Nanobody designs against an actinomycete integrase

The target is an integrase from Actinomycetes, or possibly one domain of it. Integrases are enzymes that recombine DNA.

Target sequence: MRRDIAAAGSAAVAKNGYVTAIDVLLGAGWVRPEKVEDWRRGRAPYLEQVIVASLPKIGAAMRVFRSWAESTGLRPSETVYVSWTRDRRQLRFSKPGDPNIERAYRTLIVE

The site combines a helical face, which carries the charged residues E37, R40 and R41, with loops around Y18 and W84. The binder is a 112-residue nanobody, numbered sequentially along its chain and not by an antibody scheme.

Starting design: EVQLVESGGGLVQAGGSLRLSCVASGISIRYHPAAWYRQPPGNERDWVATIEGSLTSYADSVKGRFTVSRDNAKNTLYLQMNSLEPEDTATYYCWDDKLRIWGQGTLVTVSS

Modelled complex:
């Protein structure tokens, strides 16, 4: 798990100059790009509904991602995810919408 | 100082094509999610297309006809518009999602 997350994180930073939790999930193969698009379009109520992994497995991966990010010296940056629609509604990541879980998802790692 | 400037709009007949450009100045946008919106006359500004990393997405009304892309060396976002229809008539705006800023807009008029 850690080696795969570190590889996905490093690749995204090299390519884009930053890495998101979604990049990690895509790199792990736990969500397809088409399903991320569905969620961005407001067609899924929360991101975890379209992720093909158990909640404990996702939670473990998020913790490993945060630990890896800290080891890199790269800076965390919080952003807002809004729908790709006219009304630009704030998107939700988890079923309960717990503020700490939501913030973890919105925190990207920037060069 | 930090600005987005759209260009490439104009008058075109139905079935025609246009390529819009959005040049960023004052800061690099190569890592920023970016989008095109359009405001038809007398209507609200609607989402058209987004590019975020390697992901692109399009409003249903333009899918298959419009293509969003970017050239990081030129700090420029593009919108290629093909098979234009009168309903595509609008002022097109560039949006940078990280900076939360708009460009000034470029007018596209599609005549029948």
């Amino acid at each position: 798990m850690r080696r795969d997350i570190a590889a996905a994180g490093s690749a995204a930073v090299a390519k884009n100059g930053y890495v998101t939790a979604i990049d990690v999930l895509l790199g792990a193969g736990w969500v397809r790009p088409e399903k991320v698009e569905d969620w961005r379009r407001g067609r899924a109520p929360y991101l975890e509904q379209v992720i093909v992994a158990s909640l404990p497995k996702i939670g473990a991966a998020m913790r490993v991602f945060r630990s890896w990010a800290e080891s890199t010296g790269l800076r965390p940056s919080e952003t807002v995810y809004v729908s790709w629609t006219r009304d630009r509604r704030q998107l939700r990541f988890s079923k309960p919408g717990d503020p700490n879980i939501e913030r973890a998802y919105r925190t990207l790692i920037v060069e | 100082e930090v600005q987005l400037v759209e260009s490439g709009g104009g008058l075109v007949q139905a079935g025609g094509s246009l390529r819009l450009s959005c040049v960023a100045s004052g800061i690099s946008i190569r890592y920023h999610p970016a989008a095109w919106y359009r405001q038809p006359p007398g209507n609200e500004r609607d989402w058209v297309a987004t590019i975020e990393g390697s992901l692109t997405s399009y409003a249903d009304s333009v899918k298959g006809r419009f293509t969003v892309s970017r050239d990081n060396a030129k700090n420029t976002l593009y919108l290629q518009m093909n098979s234009l229809e009168p309903e595509d008539t609008a002022t097109y705006y560039c949006w940078d999602d990280k900076l939360r800023i708009w460009g000034q807009g470029t007018l596209v008029t599609v005549s029948s």

All structures here are models, and computation, not experiment, decides whether a change strengthens binding, weakens it or leaves it alone. Every swap is in the binder, and each design is built on and compared with the current lead, initially the starting design.

At the start, binder CDR1 touches target Y18, while CDR2 lies across target E37, R40 and W84. The binder's framework also takes part, with W47 against target R41, W84 and T85, and D46 paired with target R86.

The first design combines E52D and T56I in CDR2, and is expected to reduce affinity. In the lead, E52 forms a salt bridge with target R40 and leans on target W84, while T56 only grazes target E37. Aspartate keeps the charge with less reach, and isoleucine replaces a hydroxyl with hydrocarbon. No reliable pose emerges, so contacts cannot explain the loss.

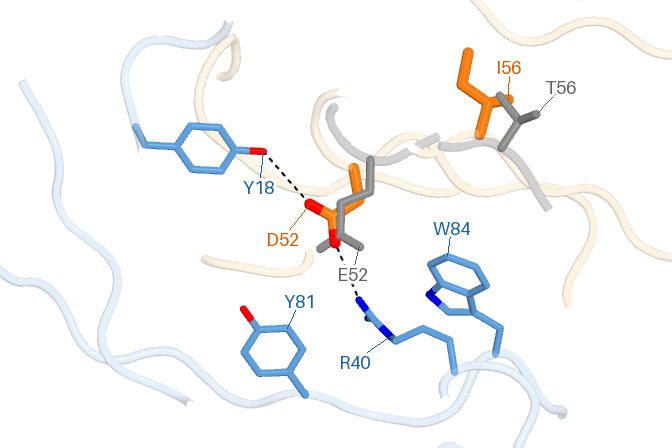
E52D and T56I near target R40 and W84, with old side chains in gray, new ones in orange and target residues in blue. Throughout, dashed lines are the polar contacts of just the one model drawn; the text goes by what most predictions agree on, which may be fewer bonds.

Pairing E52D with Y31I in CDR1 improves predicted binding, and this becomes the current lead. Y31 lay against target N16, G17 and Y18; the smaller I31 touches only Y18, and binder R30 now hydrogen-bonds to the backbone of target G17. D52 gives up W84 but still reaches target R40. Binder Y37 also gains a bond to the target's T85 backbone. Removing the ring may let CDR1 settle more closely, though the two swaps cannot be separated.

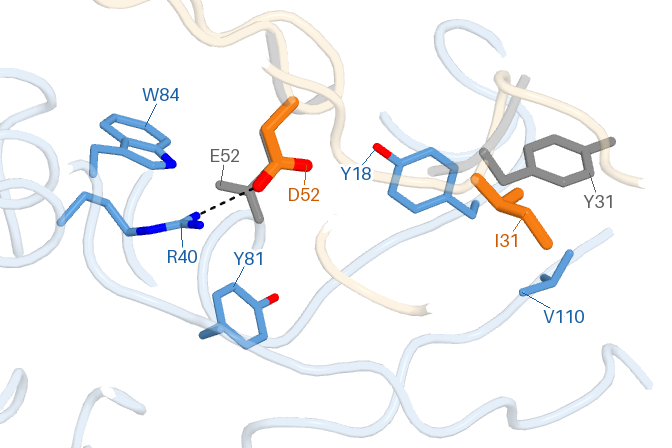
Y31I and E52D near target Y18, R40 and W84, with the old binder laid onto the new pose.

With G53S in CDR2 and K98N in CDR3, predicted binding is improved, and the lead takes both swaps. G53 offered only a backbone bond to target Y18, whereas serine sits against that residue and hydrogen-bonds to both it and target D23. K98 merely rested on target T79; asparagine bonds to T79 and the backbone of target V80. Short polar side chains seem to suit these spots, where partners lie close by. Binder R30 adds bonds to target N16 and Y18, while I31 trades Y18 for target L108.

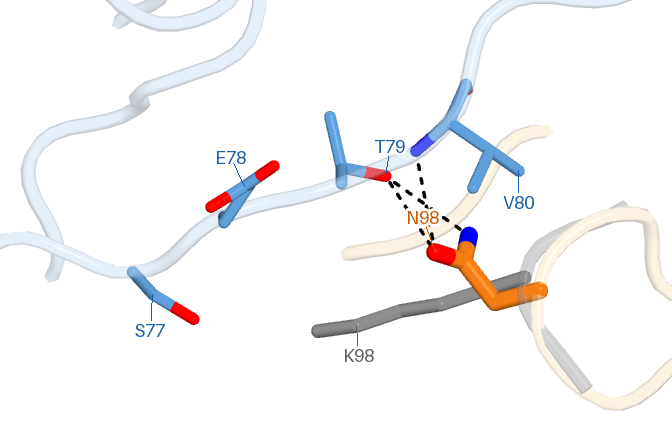
K98N beside target T79 and V80.

I31E with S57N is expected to reduce affinity sharply. The first swap puts a charge where isoleucine met the hydrophobic target L108. The second enlarges a serine that hydrogen-bonds to target E37 and fits against W84. Either could be disruptive, but the model finds no dependable placement to show how.

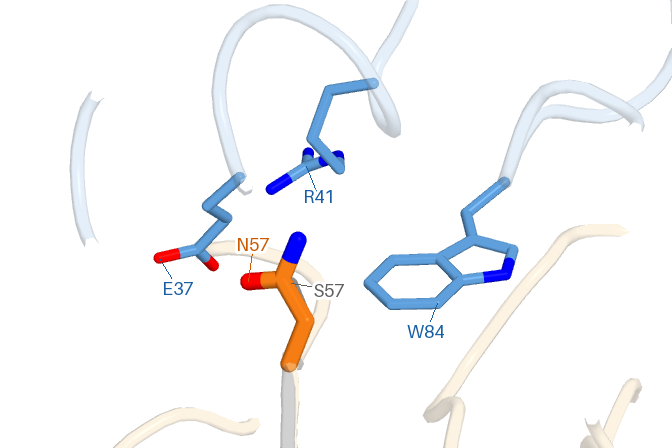
S57N near target E37, R41 and W84, with the variant laid onto the earlier design's pose.

The next design carries P33Q in CDR1 and S54K in CDR2, and predicted binding falls steeply. Binder P33 had no stable contact, and glutamine adds hydrogen bonds to target T79 and Y81. However, S54 held target D23 through both backbone and side chain, and lysine, despite its complementary charge, lies against target L26 instead. Binder R30 also loses its bonds to target G17 and Y18. The new contacts apparently cannot repay these losses.

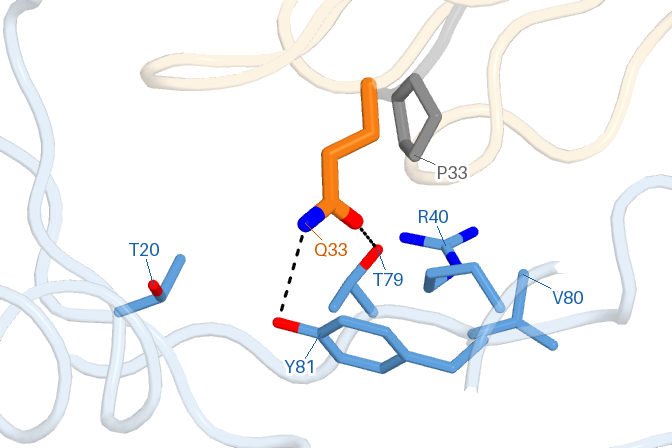
P33Q among target T79, V80 and Y81.

Combining R30L, T50W and L55F greatly reduces predicted binding. Leucine at CDR1 position 30 keeps none of arginine's bonds to the target backbone at N16, G17 and Y18. In CDR2, W50 touches target R40 as well as W84, while F55 keeps leucine's contacts with target V36 and W84 but drops E37. Binder D52 loses its salt bridge to R40, which pairs with binder D97 instead. The rings may crowd this area, although R30L could account for much of the loss.

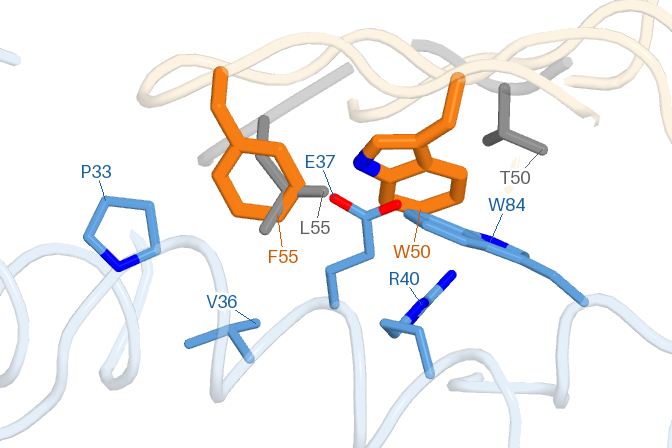
L55F and T50W near target V36, E37, R40 and W84.

For I31D with S54H, a large drop in affinity is predicted. Aspartate replaces the hydrophobic contact with target L108, and a ring replaces the serine bonded to target D23. The complex is too uncertain to read, so an ill-placed charge and crowding remain only possibilities.

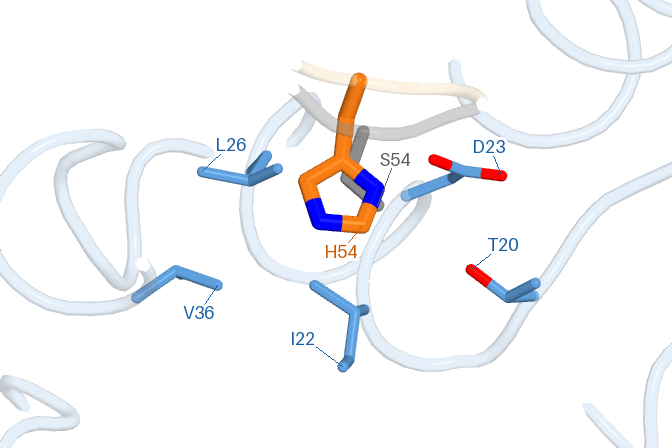
S54H near target I22, D23 and L26.

Two tyrosines in CDR2, T50Y and L55Y, leave predicted binding much reduced. Y50 keeps threonine's contact with target W84 and adds a hydrogen bond to R40. Y55 retains W84 but loses target V36 and E37. Binder R30, though unchanged, loses its bonds to target N16, G17 and Y18, which suggests that bulk here disturbs the fit as far away as CDR1.

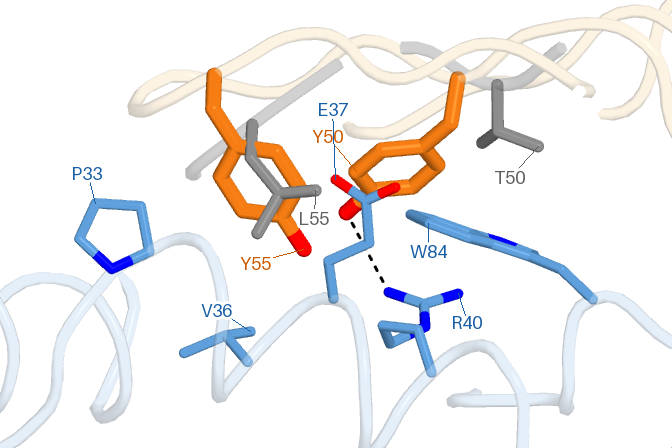
L55Y and T50Y near target V36, E37, R40 and W84.

D52N with Y58Q, both in CDR2, is expected to reduce affinity substantially. The binder adopts a different pose, in which N52 bonds to target S77 and the E78 backbone, replacing aspartate's salt bridge with R40. Q58 has no stable contact, where Y58 made a backbone bond to target R41. Asparagine is nearly the shape of aspartate, so the charge may be what helps locate the binder.

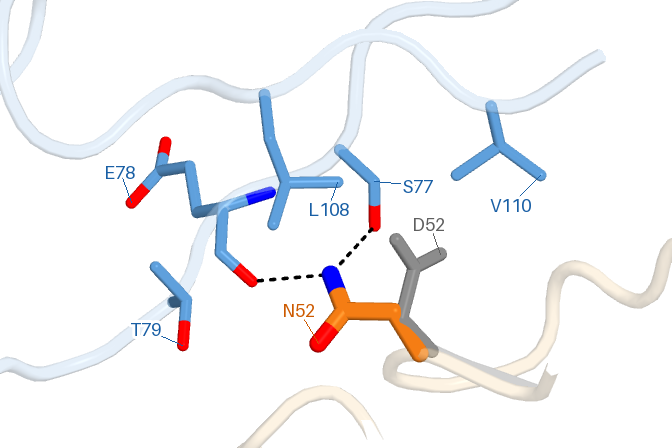
D52N near target S77, E78 and L108, with the old binder laid onto the new pose.

When D52N comes with I31L and S53D, predicted binding is again far weaker. The pose changes, with N52 once more at target S77 and E78. L31 makes a backbone bond to target T79 in place of isoleucine's L108 contact. D53 only brushes target S77, having lost serine's bonds to Y18 and D23, and the acidic D23 might repel it. A similar relocation in both D52N designs points to the R40 salt bridge as an anchor.

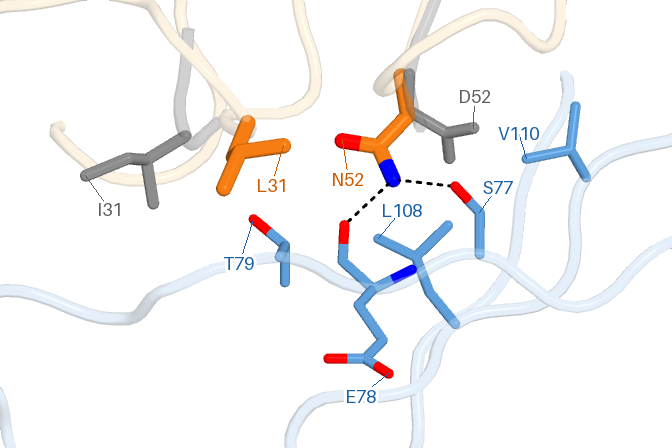
D52N and I31L near target S77, T79 and L108, with the old binder laid onto the new pose.

I31T and S54F together bring a large reduction in predicted binding. T31 touches target Y18 in place of L108. F54 finds a hydrophobic patch of target I22, L26 and V36, but gives up serine's bonds to D23. The patch looks well matched to a ring, yet filling it may be worth less than satisfying the nearby carboxylate.

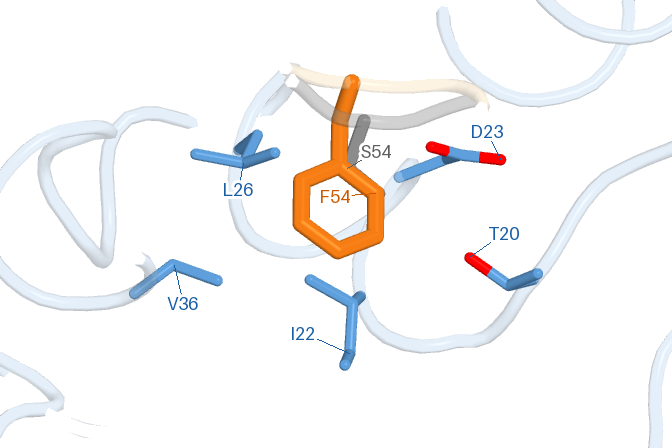
S54F beside target I22, D23, L26 and V36.

With L55I and S57D, affinity is expected to fall a long way. Isoleucine moves the branch point of a side chain that fitted against target V36, E37 and W84. Aspartate puts a negative charge where serine bonded to the acidic E37. Repulsion is plausible, but there is no trustworthy pose to confirm it.

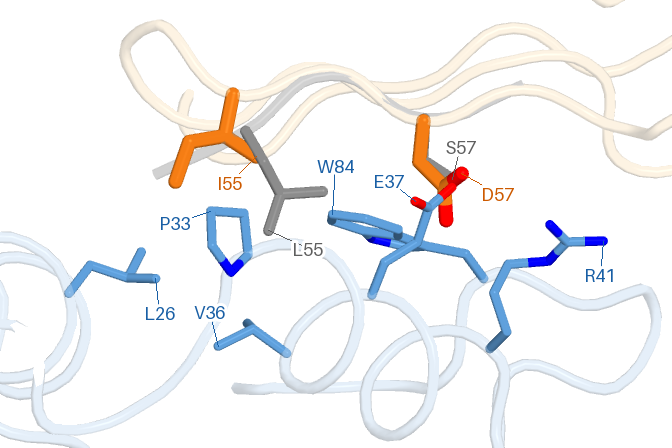
L55I and S57D near target V36, E37 and W84, with the variant laid onto the earlier design's pose.

Predicted binding is heavily reduced by D52Y with S57M. Tyrosine removes the charge that paired with target R40, and methionine replaces the hydroxyl bonded to target E37 with a longer, nonpolar chain. The model cannot place this binder with confidence, leaving the cause unresolved.

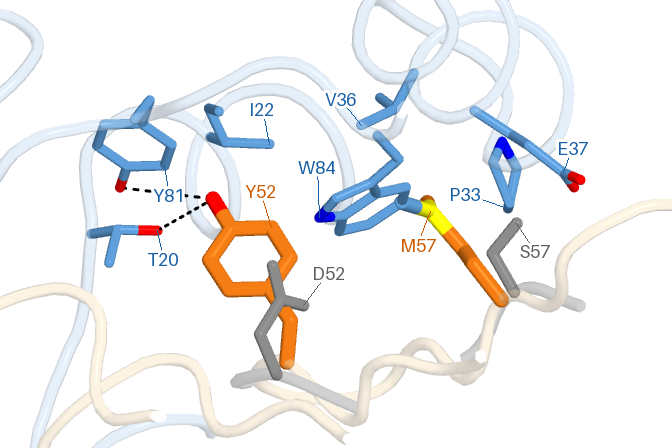
D52Y and S57M near target E37, Y81 and W84.

A34V in CDR1, together with T56I and S57G in CDR2, is expected to enhance affinity, and the design becomes the current lead. Position 34 has no stable target contact before or after. I56 and G57 only skim target W84, and serine's bond to E37 is gone. The gains lie elsewhere: binder K63 and D60 form salt bridges with target E37 and R41 respectively, and I31 returns to target Y18. Since asparagine, aspartate and methionine at 57 all appeared in weaker designs, glycine may help by making room or freeing the backbone, though no swap is isolated. T56I, part of an earlier loss, is evidently tolerable here.

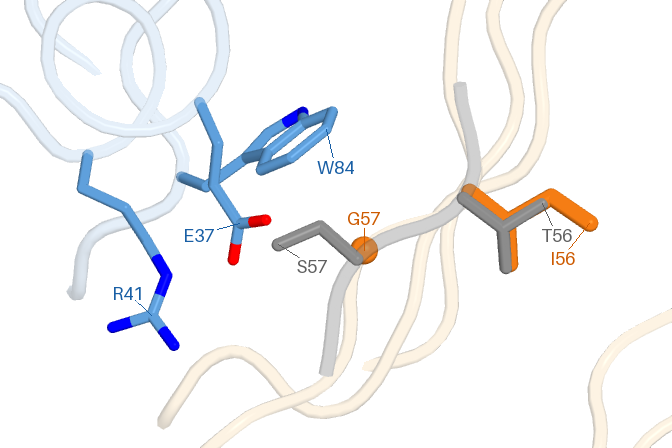
S57G and T56I near target E37, R41 and W84.

T50Q with S54G reduces predicted binding markedly. Q50 stays against target W84 and adds a hydrogen bond to it, but binder Y37 and W47 both lose hold of target T85. G54 makes only glancing contact with target D23, where serine was hydrogen-bonded. With larger residues at 54 also faring poorly, the likely need is for a small hydrogen-bonding side chain, beyond smallness alone.

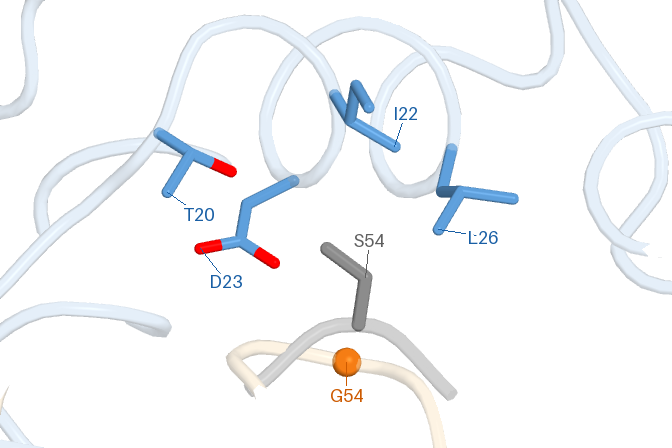
S54G near target T20, I22 and D23.

The design with D52L and N98G is expected to bind far more weakly. Leucine lies against target Y18 and Y81, abandoning the R40 salt bridge, and glycine loses asparagine's bond to the target's V80 backbone. Binder S54 also loses its backbone bond to target D23. Hydrophobic contact seems a poor substitute for these directional interactions.

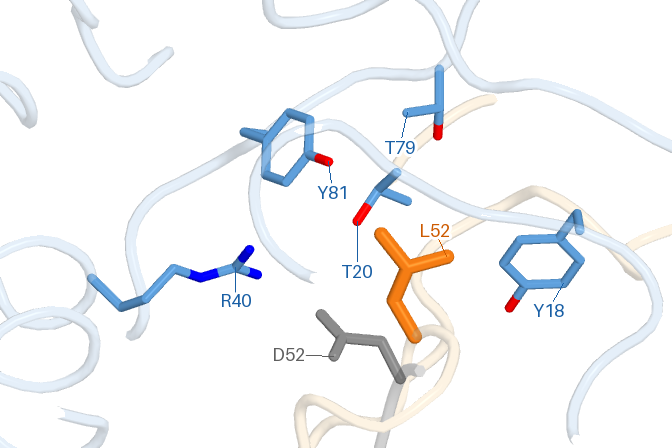
D52L near target Y18, R40 and Y81.

R30T with L55G reduces predicted binding. T30 touches target Y18 but lacks arginine's backbone-directed bonds. Glycine strips away the leucine that spanned target P33, V36, E37 and W84, leaving only a faint touch on W84. The pose shifts and binder E44 loses its salt bridge to target R86, suggesting that one or both original side chains help seat the binder.

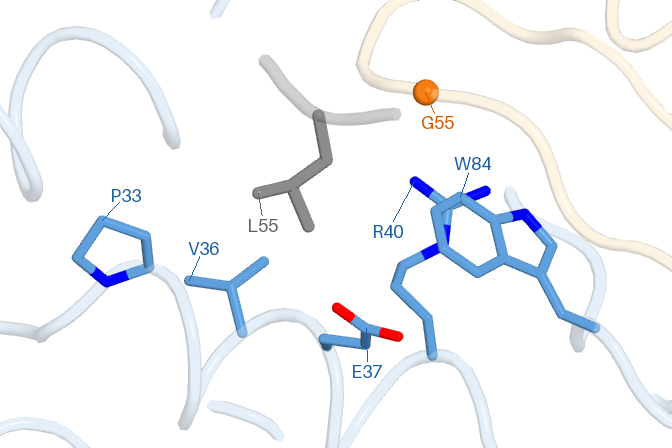
L55G near target P33, V36, E37 and W84.

Three CDR2 swaps, T50V, S53R and A59D, are together expected to reduce affinity. V50 preserves the contact with target W84. R53 stays against target Y18 but bonds to T79 instead of D23. D59 forms a salt bridge with target R86, where alanine had only skirted R41. The pose shifts, costing the bonds from binder R30 to target G17 and from binder Y37 to target T85, which may outweigh the new charge pair.

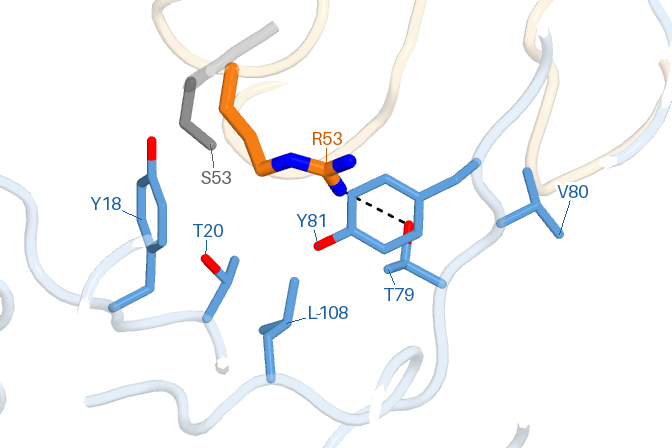
S53R near target Y18 and T79, with the old binder laid onto the new pose.

The best design overall carries Y31I, A34V, E52D, G53S, T56I, S57G and K98N. Its predicted binding is far better than that of the start, and its interface is modelled with confidence.

Final design: EVQLVESGGGLVQAGGSLRLSCVASGISIRIHPVAWYRQPPGNERDWVATIDSSLIGYADSVKGRFTVSRDNAKNTLYLQMNSLEPEDTATYYCWDDNLRIWGQGTLVTVSS

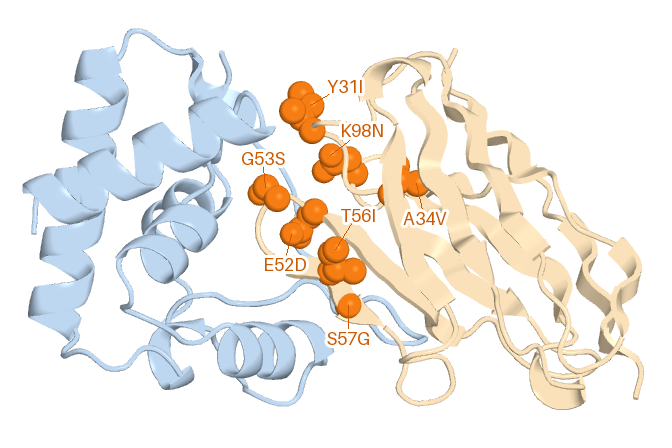
The whole final complex, with the target in pale blue, the binder in pale orange and side chains that differ from the start as orange spheres.

Because swaps always came in groups, the preferences of single positions are inferences. The predictions favor a compact CDR2 at the center of the interface: aspartate at 52 for target R40, serines at 53 and 54 for target D23, threonine at 50 against target W84, leucine at 55 across target P33, V36, E37 and W84, and glycine at 57. On the flanks they favor binder R30 bonding to the target's N16 to Y18 backbone, a hydrophobic I31 beside Y18, and N98 bonding to the target's V80 backbone.

The binder's framework supplies the rest, although these residues were not varied. Y37 and W47 meet the target's W84 to R88 loop, E44 and D46 pair with target R86, and D60 and K63 pair with target R41 and E37. The predictions argue against removing the charge at 52, replacing S54, putting aromatic rings at 50 and 55, enlarging 57 or placing an acid at 31. They also caution against any new contact that costs the existing hydrogen bonds to the target's backbone.